# Mutating a minibinder against Immunity protein 10

The target was Immunity protein 10 from *Alloalcanivorax*.

Target sequence: MNATRVTFHARSVVLDHPEGFCYLLGFADDPENPERYLVLQRDFEALEAVEEAPGYYLEWCDPEHGGWGGVDTVTQTADALTLTFEAAVGEMLGLRCLTITFDAGGVDDATLSARLERMFRDCGVRLSLL

Starting binder sequence: STPWELYLQYKSIKVVFERQLSLYRKFMEEQPDPDRARRVAERMLSLFEGMERALESLRSEELKEFVRELLREVRAAIEEVRRAL

A model of the two together, with the target as the first chain:
Amino acid sequence: MNATRVTFHARSVVLDHPEGFCYLLGFADDPENPERYLVLQRDFEALEAVEEAPGYYLEWCDPEHGGWGGVDTVTQTADALTLTFEAAVGEMLGLRCLTITFDAGGVDDATLSARLERMFRDCGVRLSLL
Amino acid sequence: STPWELYLQYKSIKVVFERQLSLYRKFMEEQPDPDRARRVAERMLSLFEGMERALESLRSEELKEFVRELLREVRAAIEEVRRAL
Repeated sequence: MNATRVTFHARSVVLDHPEGFCYLLGFADDPENPERYLVLQRDFEALEAVEEAPGYYLEWCDPEHGGWGGVDTVTQTADALTLTFEAAVGEMLGLRCLTITFDAGGVDDATLSARLERMFRDCGVRLSLL
Repeated sequence: STPWELYLQYKSIKVVFERQLSLYRKFMEEQPDPDRARRVAERMLSLFEGMERALESLRSEELKEFVRELLREVRAAIEEVRRAL
């Protein structure tokens, strides 16, 4: 099974955790009827409660195919975010490479960069951020 | 709230709860540590009581009931730890 390269434009980008339950990043093509979406989540305190490094939750388009970890690289540019996946996870998702584009001004670059760094800290993900 | 935003709120609650419950069971059963199990359960309770205070802003009765059920389970977990020596 060959994993594919997918690009979608996110009309919704959710980065807000001011009093939330976890670190959360959500990208969806259409917030009224999402068909392409990515969810990333990470527990605030899992690092302190366990000896093992905490993971991040990853969900691509299908609640039944959510899982823990599996991102290989993350590259941020001013108008886009590109993720690649470890081979086993990429095969399971049918996804080798995901590019998410967004309207300029719709996402604050420094905020997204800080949130990505926090989401993937100590998880072996290679980050190239703004 | 949009359907996407409601979905994200639901997922954040569900994923956090399931992760913390797994840690609770680890510290009660696999690597017994009642103090850590209690701290995990108390953290969950604090998080979900914050959600309970915000229940009026939730537009879905199903989501409200989901939160109430999670709170009941967390309170039971705390009581279980109190019975353990």

All structures and binding outcomes here were predicted, and none rests on an experimental measurement.

## Round 1: S12W

The binder's Ser12, in helix 1, only grazed the target's Phe21, Cys22 and Gln41. The S12W variant was predicted to bind worse and was dropped.

Trp12 packed against those residues and His17, with a backbone hydrogen bond to Gln41. However, binder Leu8 lost target Gly26, and binder Val15 lost its packing on Gln41, suggesting that the bulky ring displaced its neighbors.

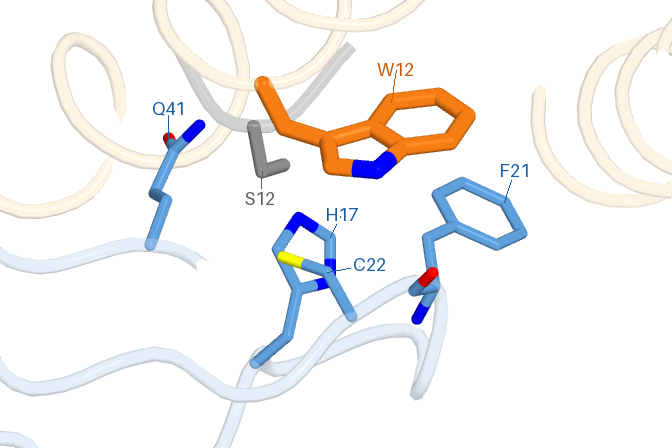
S12W beside target His17, Phe21, Cys22 and Gln41, with the old side chain gray, the new one orange and target residues blue. Throughout, dashed lines are the polar contacts of just the one model drawn; the discussion ignores those that don't recur across predictions.

## Round 2: Y7N and S12Y

Binder Tyr7, in helix 1, packed on target Tyr37 and hydrogen-bonded to Glu59, while Ser12 made only glancing contact. With Y7N and S12Y, predicted binding suffered badly.

No reliable bound structure emerged. Asparagine may have been too short to replace Tyr7, or tyrosine too large for position 12.

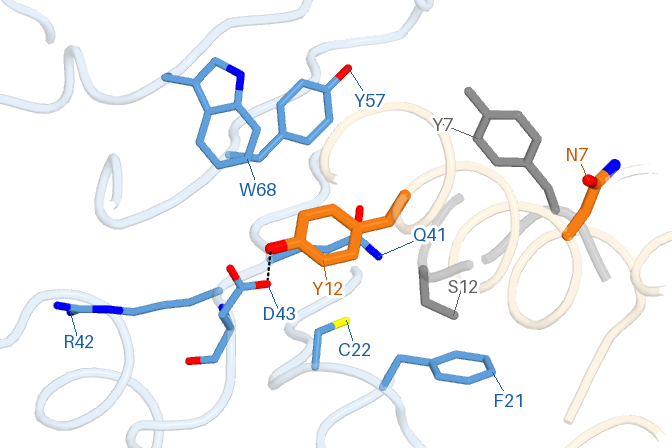
S12Y and Y7N, with target Phe21, Cys22, Gln41, Tyr57 and Trp68.

## Round 3: W4Q

Near the start of helix 1, binder Trp4 hydrogen-bonded to target Ser12 and packed on Gly26, Phe27, Ala28, Pro31, Pro34, Tyr37 and Val39. Its backbone also bonded to that of Pro31. It appeared that W4Q left predicted affinity far higher, and the variant became the working design.

Gln4 kept the backbone bond and the packing on Ala28, Pro31 and Pro34. Its other contacts disappeared, as did that between binder Leu8 and target Gly26. These losses did not explain the gain, although a slimmer side chain may have let the helix settle more easily.

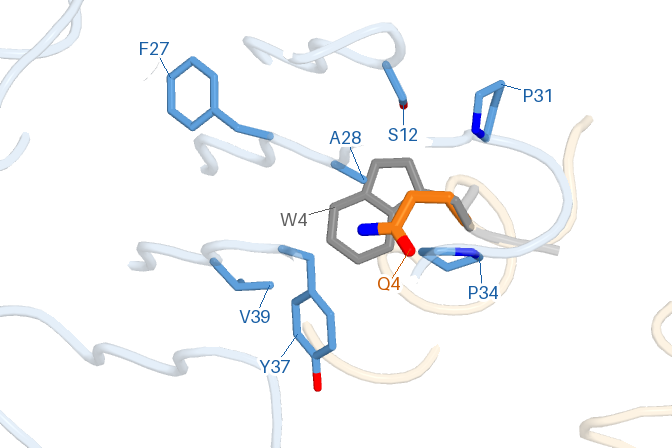
W4Q with target Ser12, Phe27, Ala28, Pro31, Pro34, Tyr37 and Val39.

## Round 4: I13Y

The mutation I13Y replaced a helix 1 isoleucine that rested on target Phe21. The computed outcome was a steep decline in binding.

Tyr13 touched both Phe21 and His17. Binder Ser12 gained hydrogen bonds to target His17 and Gln41, but binder Gln9 shifted from His17 to Pro18, and Leu8 lost target Leu24. The larger ring probably disturbed the seating of the helix.

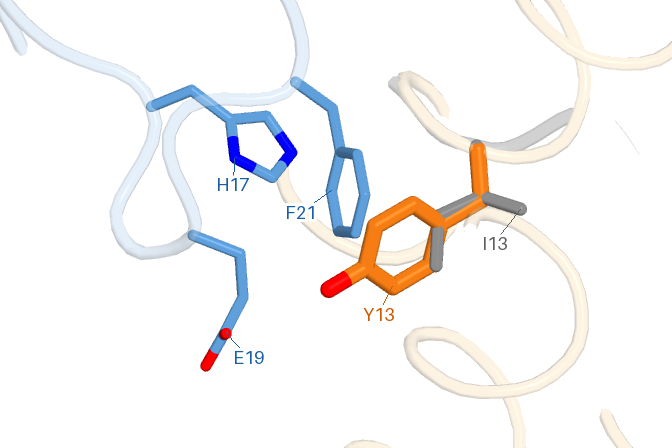
I13Y near target His17, Glu19 and Phe21.

## Round 5: K11E and A54G

Binder Lys11, in helix 1, formed a salt bridge with target Glu59 and both packed on and hydrogen-bonded to Tyr57. Ala54, in helix 2, touched target Phe21. The expectation for K11E with A54G was much weaker binding.

The complex could not be modelled with confidence. Glu11 would plausibly repel Glu59, while glycine would remove a packing methyl group and loosen the helix. Either could have been responsible.

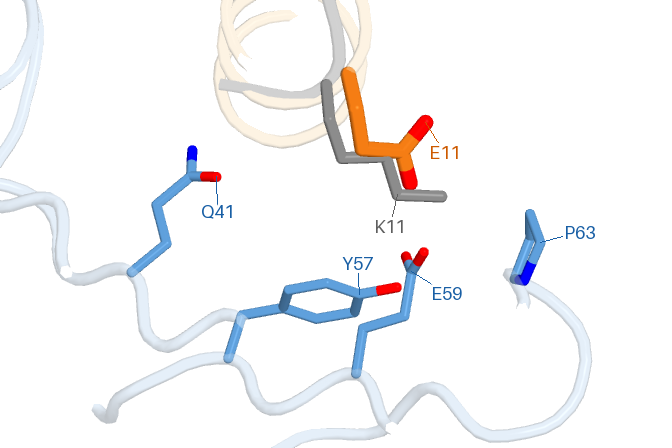
K11E with target Gln41, Tyr57, Glu59 and Pro63.

## Round 6: S12L and M51I

Binder Ser12 now brushed target Cys22 and Gln41, and Met51, in helix 2, packed on Phe21. The variant carrying S12L and M51I was predicted to bind far worse and was discarded.

It had no dependable binding mode. Leucine may have crowded position 12, or the branched isoleucine may have fitted Phe21 less well than flexible methionine.

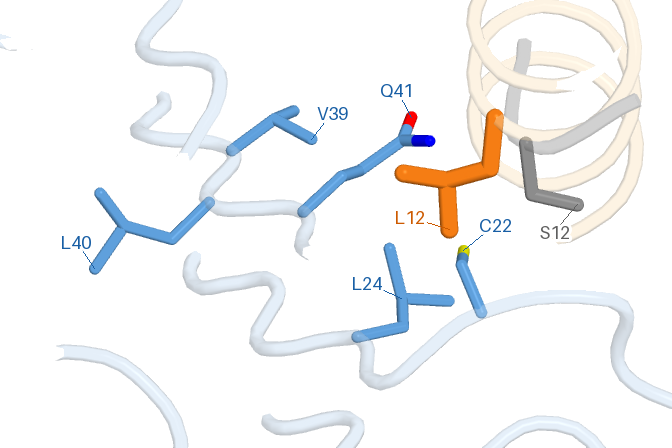
S12L, with the variant overlaid on the earlier design's pose, near target Cys22, Leu24, Val39 and Gln41.

## Round 7: Y7H and V15A

Binder Tyr7 engaged target Tyr37 and Glu59, while Val15, further along helix 1, packed on Gln41, Tyr57 and Trp68. Under Y7H and V15A, modelled binding deteriorated sharply.

No convincing complex formed. Both mutations shortened side chains facing target aromatics, so lost packing was a likely cause, though their effects could not be separated.

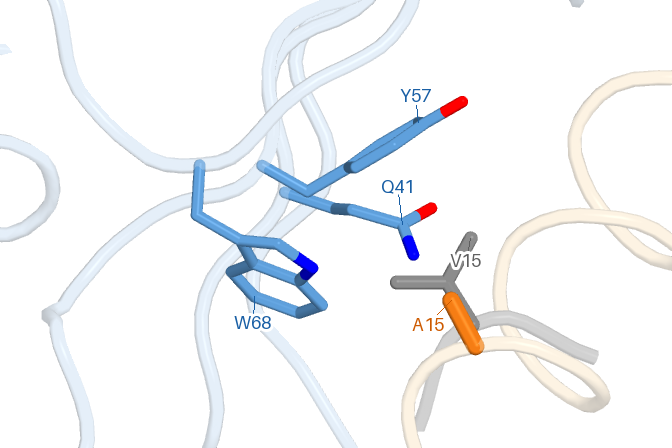
V15A with target Gln41, Tyr57 and Trp68.

## Round 8: L23M

Binder Leu23, late in helix 1, packed on target Val50 and Glu51. L23M seemed to leave predicted affinity about where it was, and leucine was retained.

Met23 barely reached Glu51, while binder Leu8 regained target Gly26. Close packing at position 23 apparently mattered little.

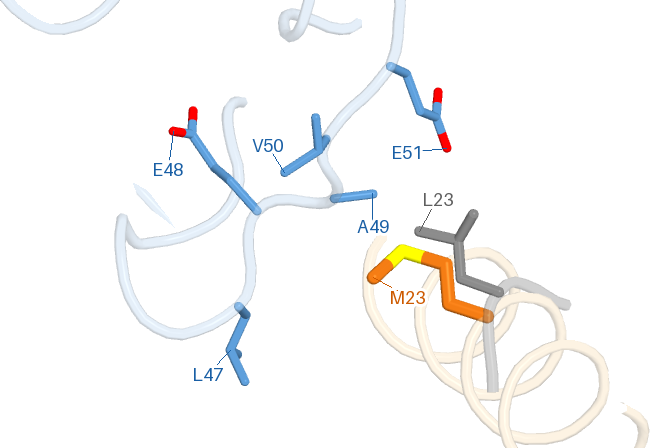
L23M beside the target loop from Leu47 to Glu51.

## Round 9: Q20W

The mutation Q20W replaced a helix 1 glutamine that hydrogen-bonded to target Asp43 and packed on Leu47. The predicted result was a large drop in binding.

Trp20 kept the Leu47 contact but lost the hydrogen bond. A bulky, mostly nonpolar ring was probably a poor neighbor for the charged Asp43.

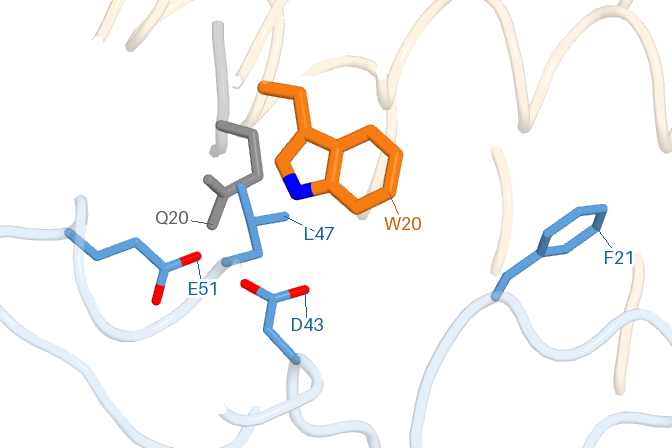
Q20W with target Phe21, Asp43, Leu47 and Glu51.

## Round 10: S12D and V16P

Binder Ser12 lay loosely against target Cys22 and Gln41, and Val16, one helical turn later, packed on Phe21 and Cys22. Together, S12D and V16P were expected to strengthen binding, and both entered the working design.

Asp12 packed on target Gly20 and Phe21 and hydrogen-bonded to the backbone of Phe21 and Cys22, a role suited to a short carboxylate. Pro16 kept valine's contacts, although proline often bends a helix. Binder Lys11 gained a backbone hydrogen bond to target Gln41, Arg19 packed on Asp43, and Leu23 replaced Gln20 against target Leu47. Neither mutation was tested alone, so the credit belonged to the pair.

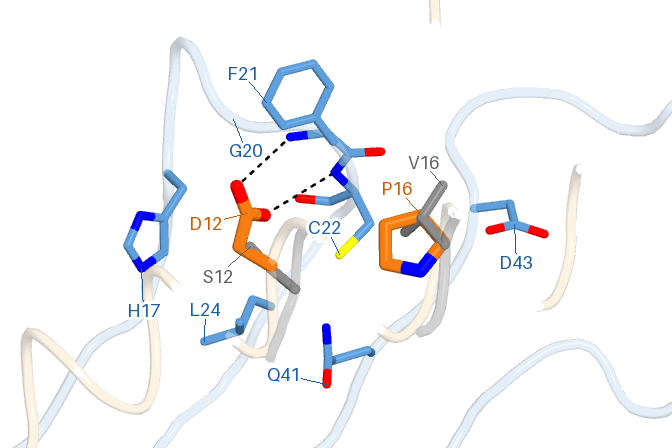
S12D and V16P with target His17, Gly20, Phe21, Cys22, Gln41 and Asp43.

## Round 11: Q4D

Binder Gln4 packed on target Ala28, Pro31 and Pro34 and bonded to Pro31 through the backbone. The Q4D variant was predicted to bind far worse and was set aside.

It could not be placed reliably on the target. A negative charge probably suited neither these nonpolar partners nor the nearby target Asp30 and Glu32.

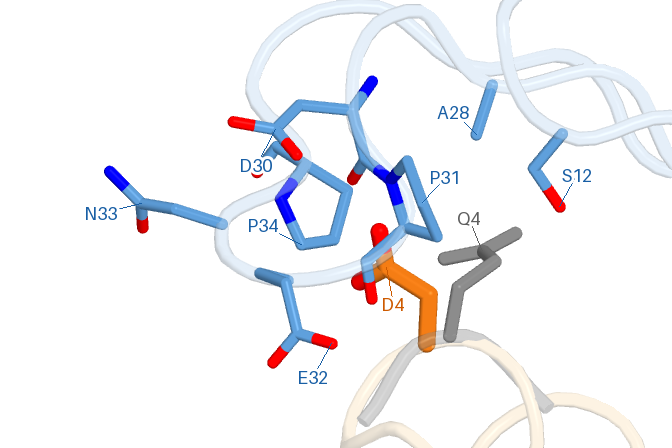
Q4D, with the variant overlaid on the earlier design's pose, near target Ala28, Asp30, Pro31, Glu32 and Pro34.

## Round 12: D12N and G50V

Binder Asp12 packed on target Gly20 and Phe21 and bonded to the loop's backbone, while Gly50, in helix 2, scarcely met Phe21. With D12N and G50V, computed binding suffered.

Asn12 kept the hydrogen bonds but not the packing, and Val50 packed on Phe21. Binder Arg19 and Gln20 lost their packing and hydrogen bond, respectively, with target Asp43, and contacts around target Leu47 rearranged. Added bulk at position 50 may have shifted the binder, though D12N could also have contributed.

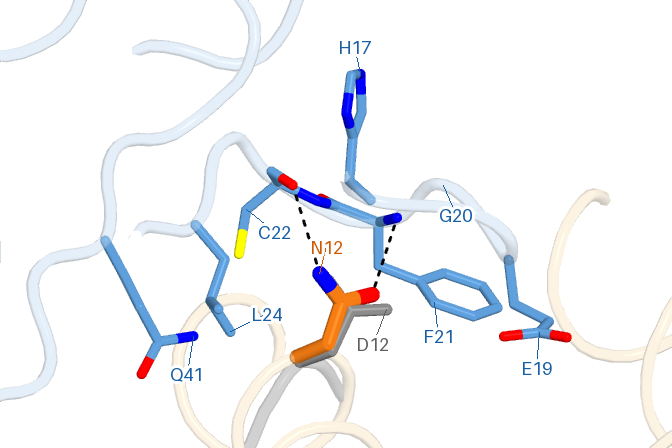
D12N with target His17, Gly20, Phe21, Cys22 and Gln41.

## Round 13: K11R and Y24K

Binder Lys11 engaged target Gln41, Tyr57 and Glu59, whereas Tyr24, in helix 1, just reached Leu47. K11R with Y24K appeared to leave predicted affinity far lower.

No trustworthy complex was obtained, even though arginine preserved the charge. Its broader tip may have fitted poorly, or Tyr24 may have been needed within the binder.

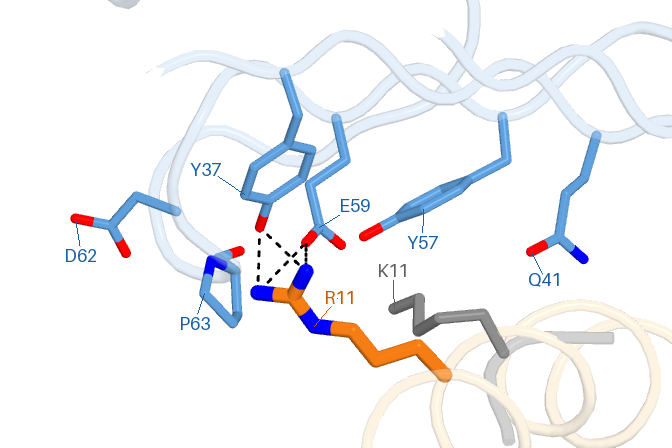
K11R with target Tyr37, Gln41, Tyr57 and Glu59.

## Round 14: G50F and A54L

The mutations G50F and A54L enlarged helix 2 residues that had, respectively, grazed and packed on target Phe21. The modelled outcome was a severe decline in binding.

Phe50 packed on Phe21, but Leu54 made no lasting target contact and binder Met51 lost Phe21. Binder Arg19 gained a salt bridge to target Glu51, while Gln20 lost Asp43 and Leu23 lost target Leu47. The extra bulk probably pushed the binder out of position.

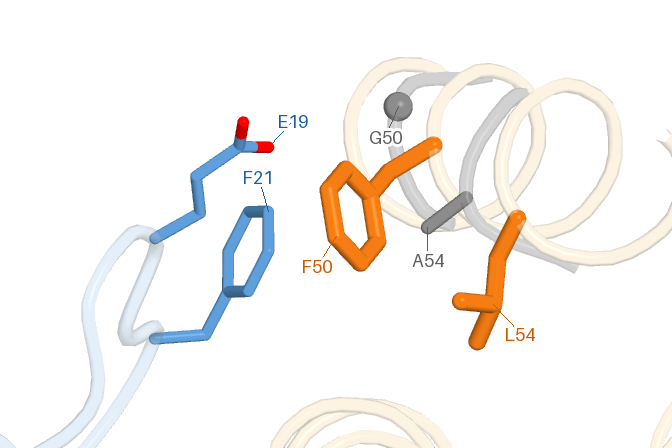
G50F and A54L, with the old binder overlaid on the new pose, near target Glu19 and Phe21.

## Round 15: Y24I

Binder Tyr24 made only marginal contact with target Leu47. The forecast for Y24I was greatly weakened binding.

No credible bound arrangement was found, which so slight a contact could not explain. Tyr24 may have supported the binder's own fold, and its loss alone might also have accounted for round 13.

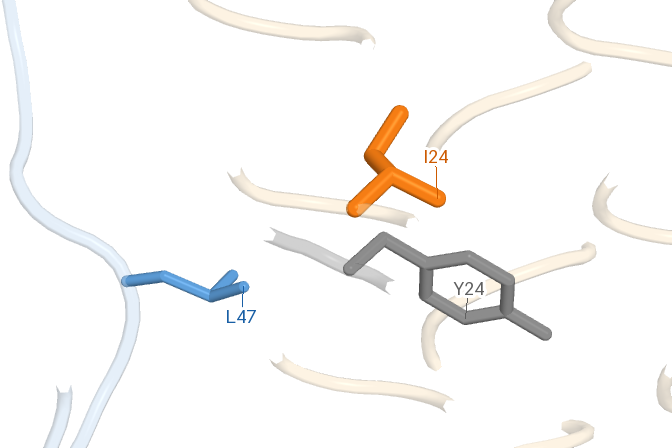
Y24I, with the variant overlaid on the earlier design's pose, beside target Leu47.

## Round 16: Q4H and D12N

Binder Gln4 lay against target Ala28, Pro31 and Pro34, and Asp12 held the loop from Gly20 to Cys22. The variant with Q4H and D12N showed no clear predicted gain or loss and was not adopted.

His4 kept glutamine's contacts and added target Tyr37. Asn12 packed on His17 and Gly20 and bonded to the backbone of Phe21 but not Cys22, while binder Leu23 lost target Leu47. Unless the mutations offset each other, both were tolerated, which pointed toward G50V as the liability in round 12.

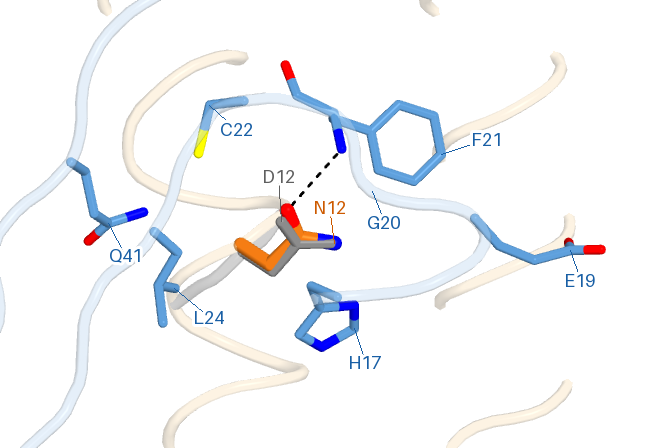
D12N among target His17, Glu19, Gly20, Phe21, Cys22, Leu24 and Gln41.

## The final design

The best design was that of round 10, carrying W4Q, S12D and V16P. It had a confidently modelled interface and was predicted to bind far better than the starting binder.

Final binder sequence: STPQELYLQYKDIKVPFERQLSLYRKFMEEQPDPDRARRVAERMLSLFEGMERALESLRSEELKEFVRELLREVRAAIEEVRRAL

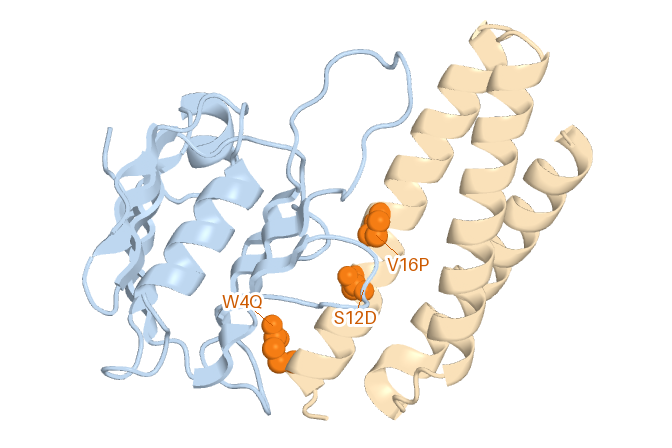
The final complex, with the target pale blue, the binder pale orange and side chains that differ from the start as orange spheres.

## What the target wants from a binder

Helix 1 carried most of the modelled interface. At binder position 4, the predictions favored a medium-sized, neutral polar residue against target Ala28, Pro31 and Pro34, with glutamine well ahead of tryptophan and aspartate. At position 12 they favored a short hydrogen-bonding side chain facing the backbone of target Phe21 and Cys22, best as aspartate paired with Pro16. Every variant with a large residue at 12 fared worse.

They also favored keeping binder Tyr7 and Lys11 beside target Glu59, and Val15 against Tyr57 and Trp68, although these were changed only in combinations. Binder Gln20 suited target Asp43 better than tryptophan did, and Tyr24 appeared important despite its slight contact, whereas position 23 tolerated methionine.

Around target Phe21, the predictions favored the existing aliphatic packing by binder Ile13, Pro16, Leu47, Met51 and Ala54, with glycine at 50. Added bulk there was best avoided, since it created new contacts while costing others along the interface.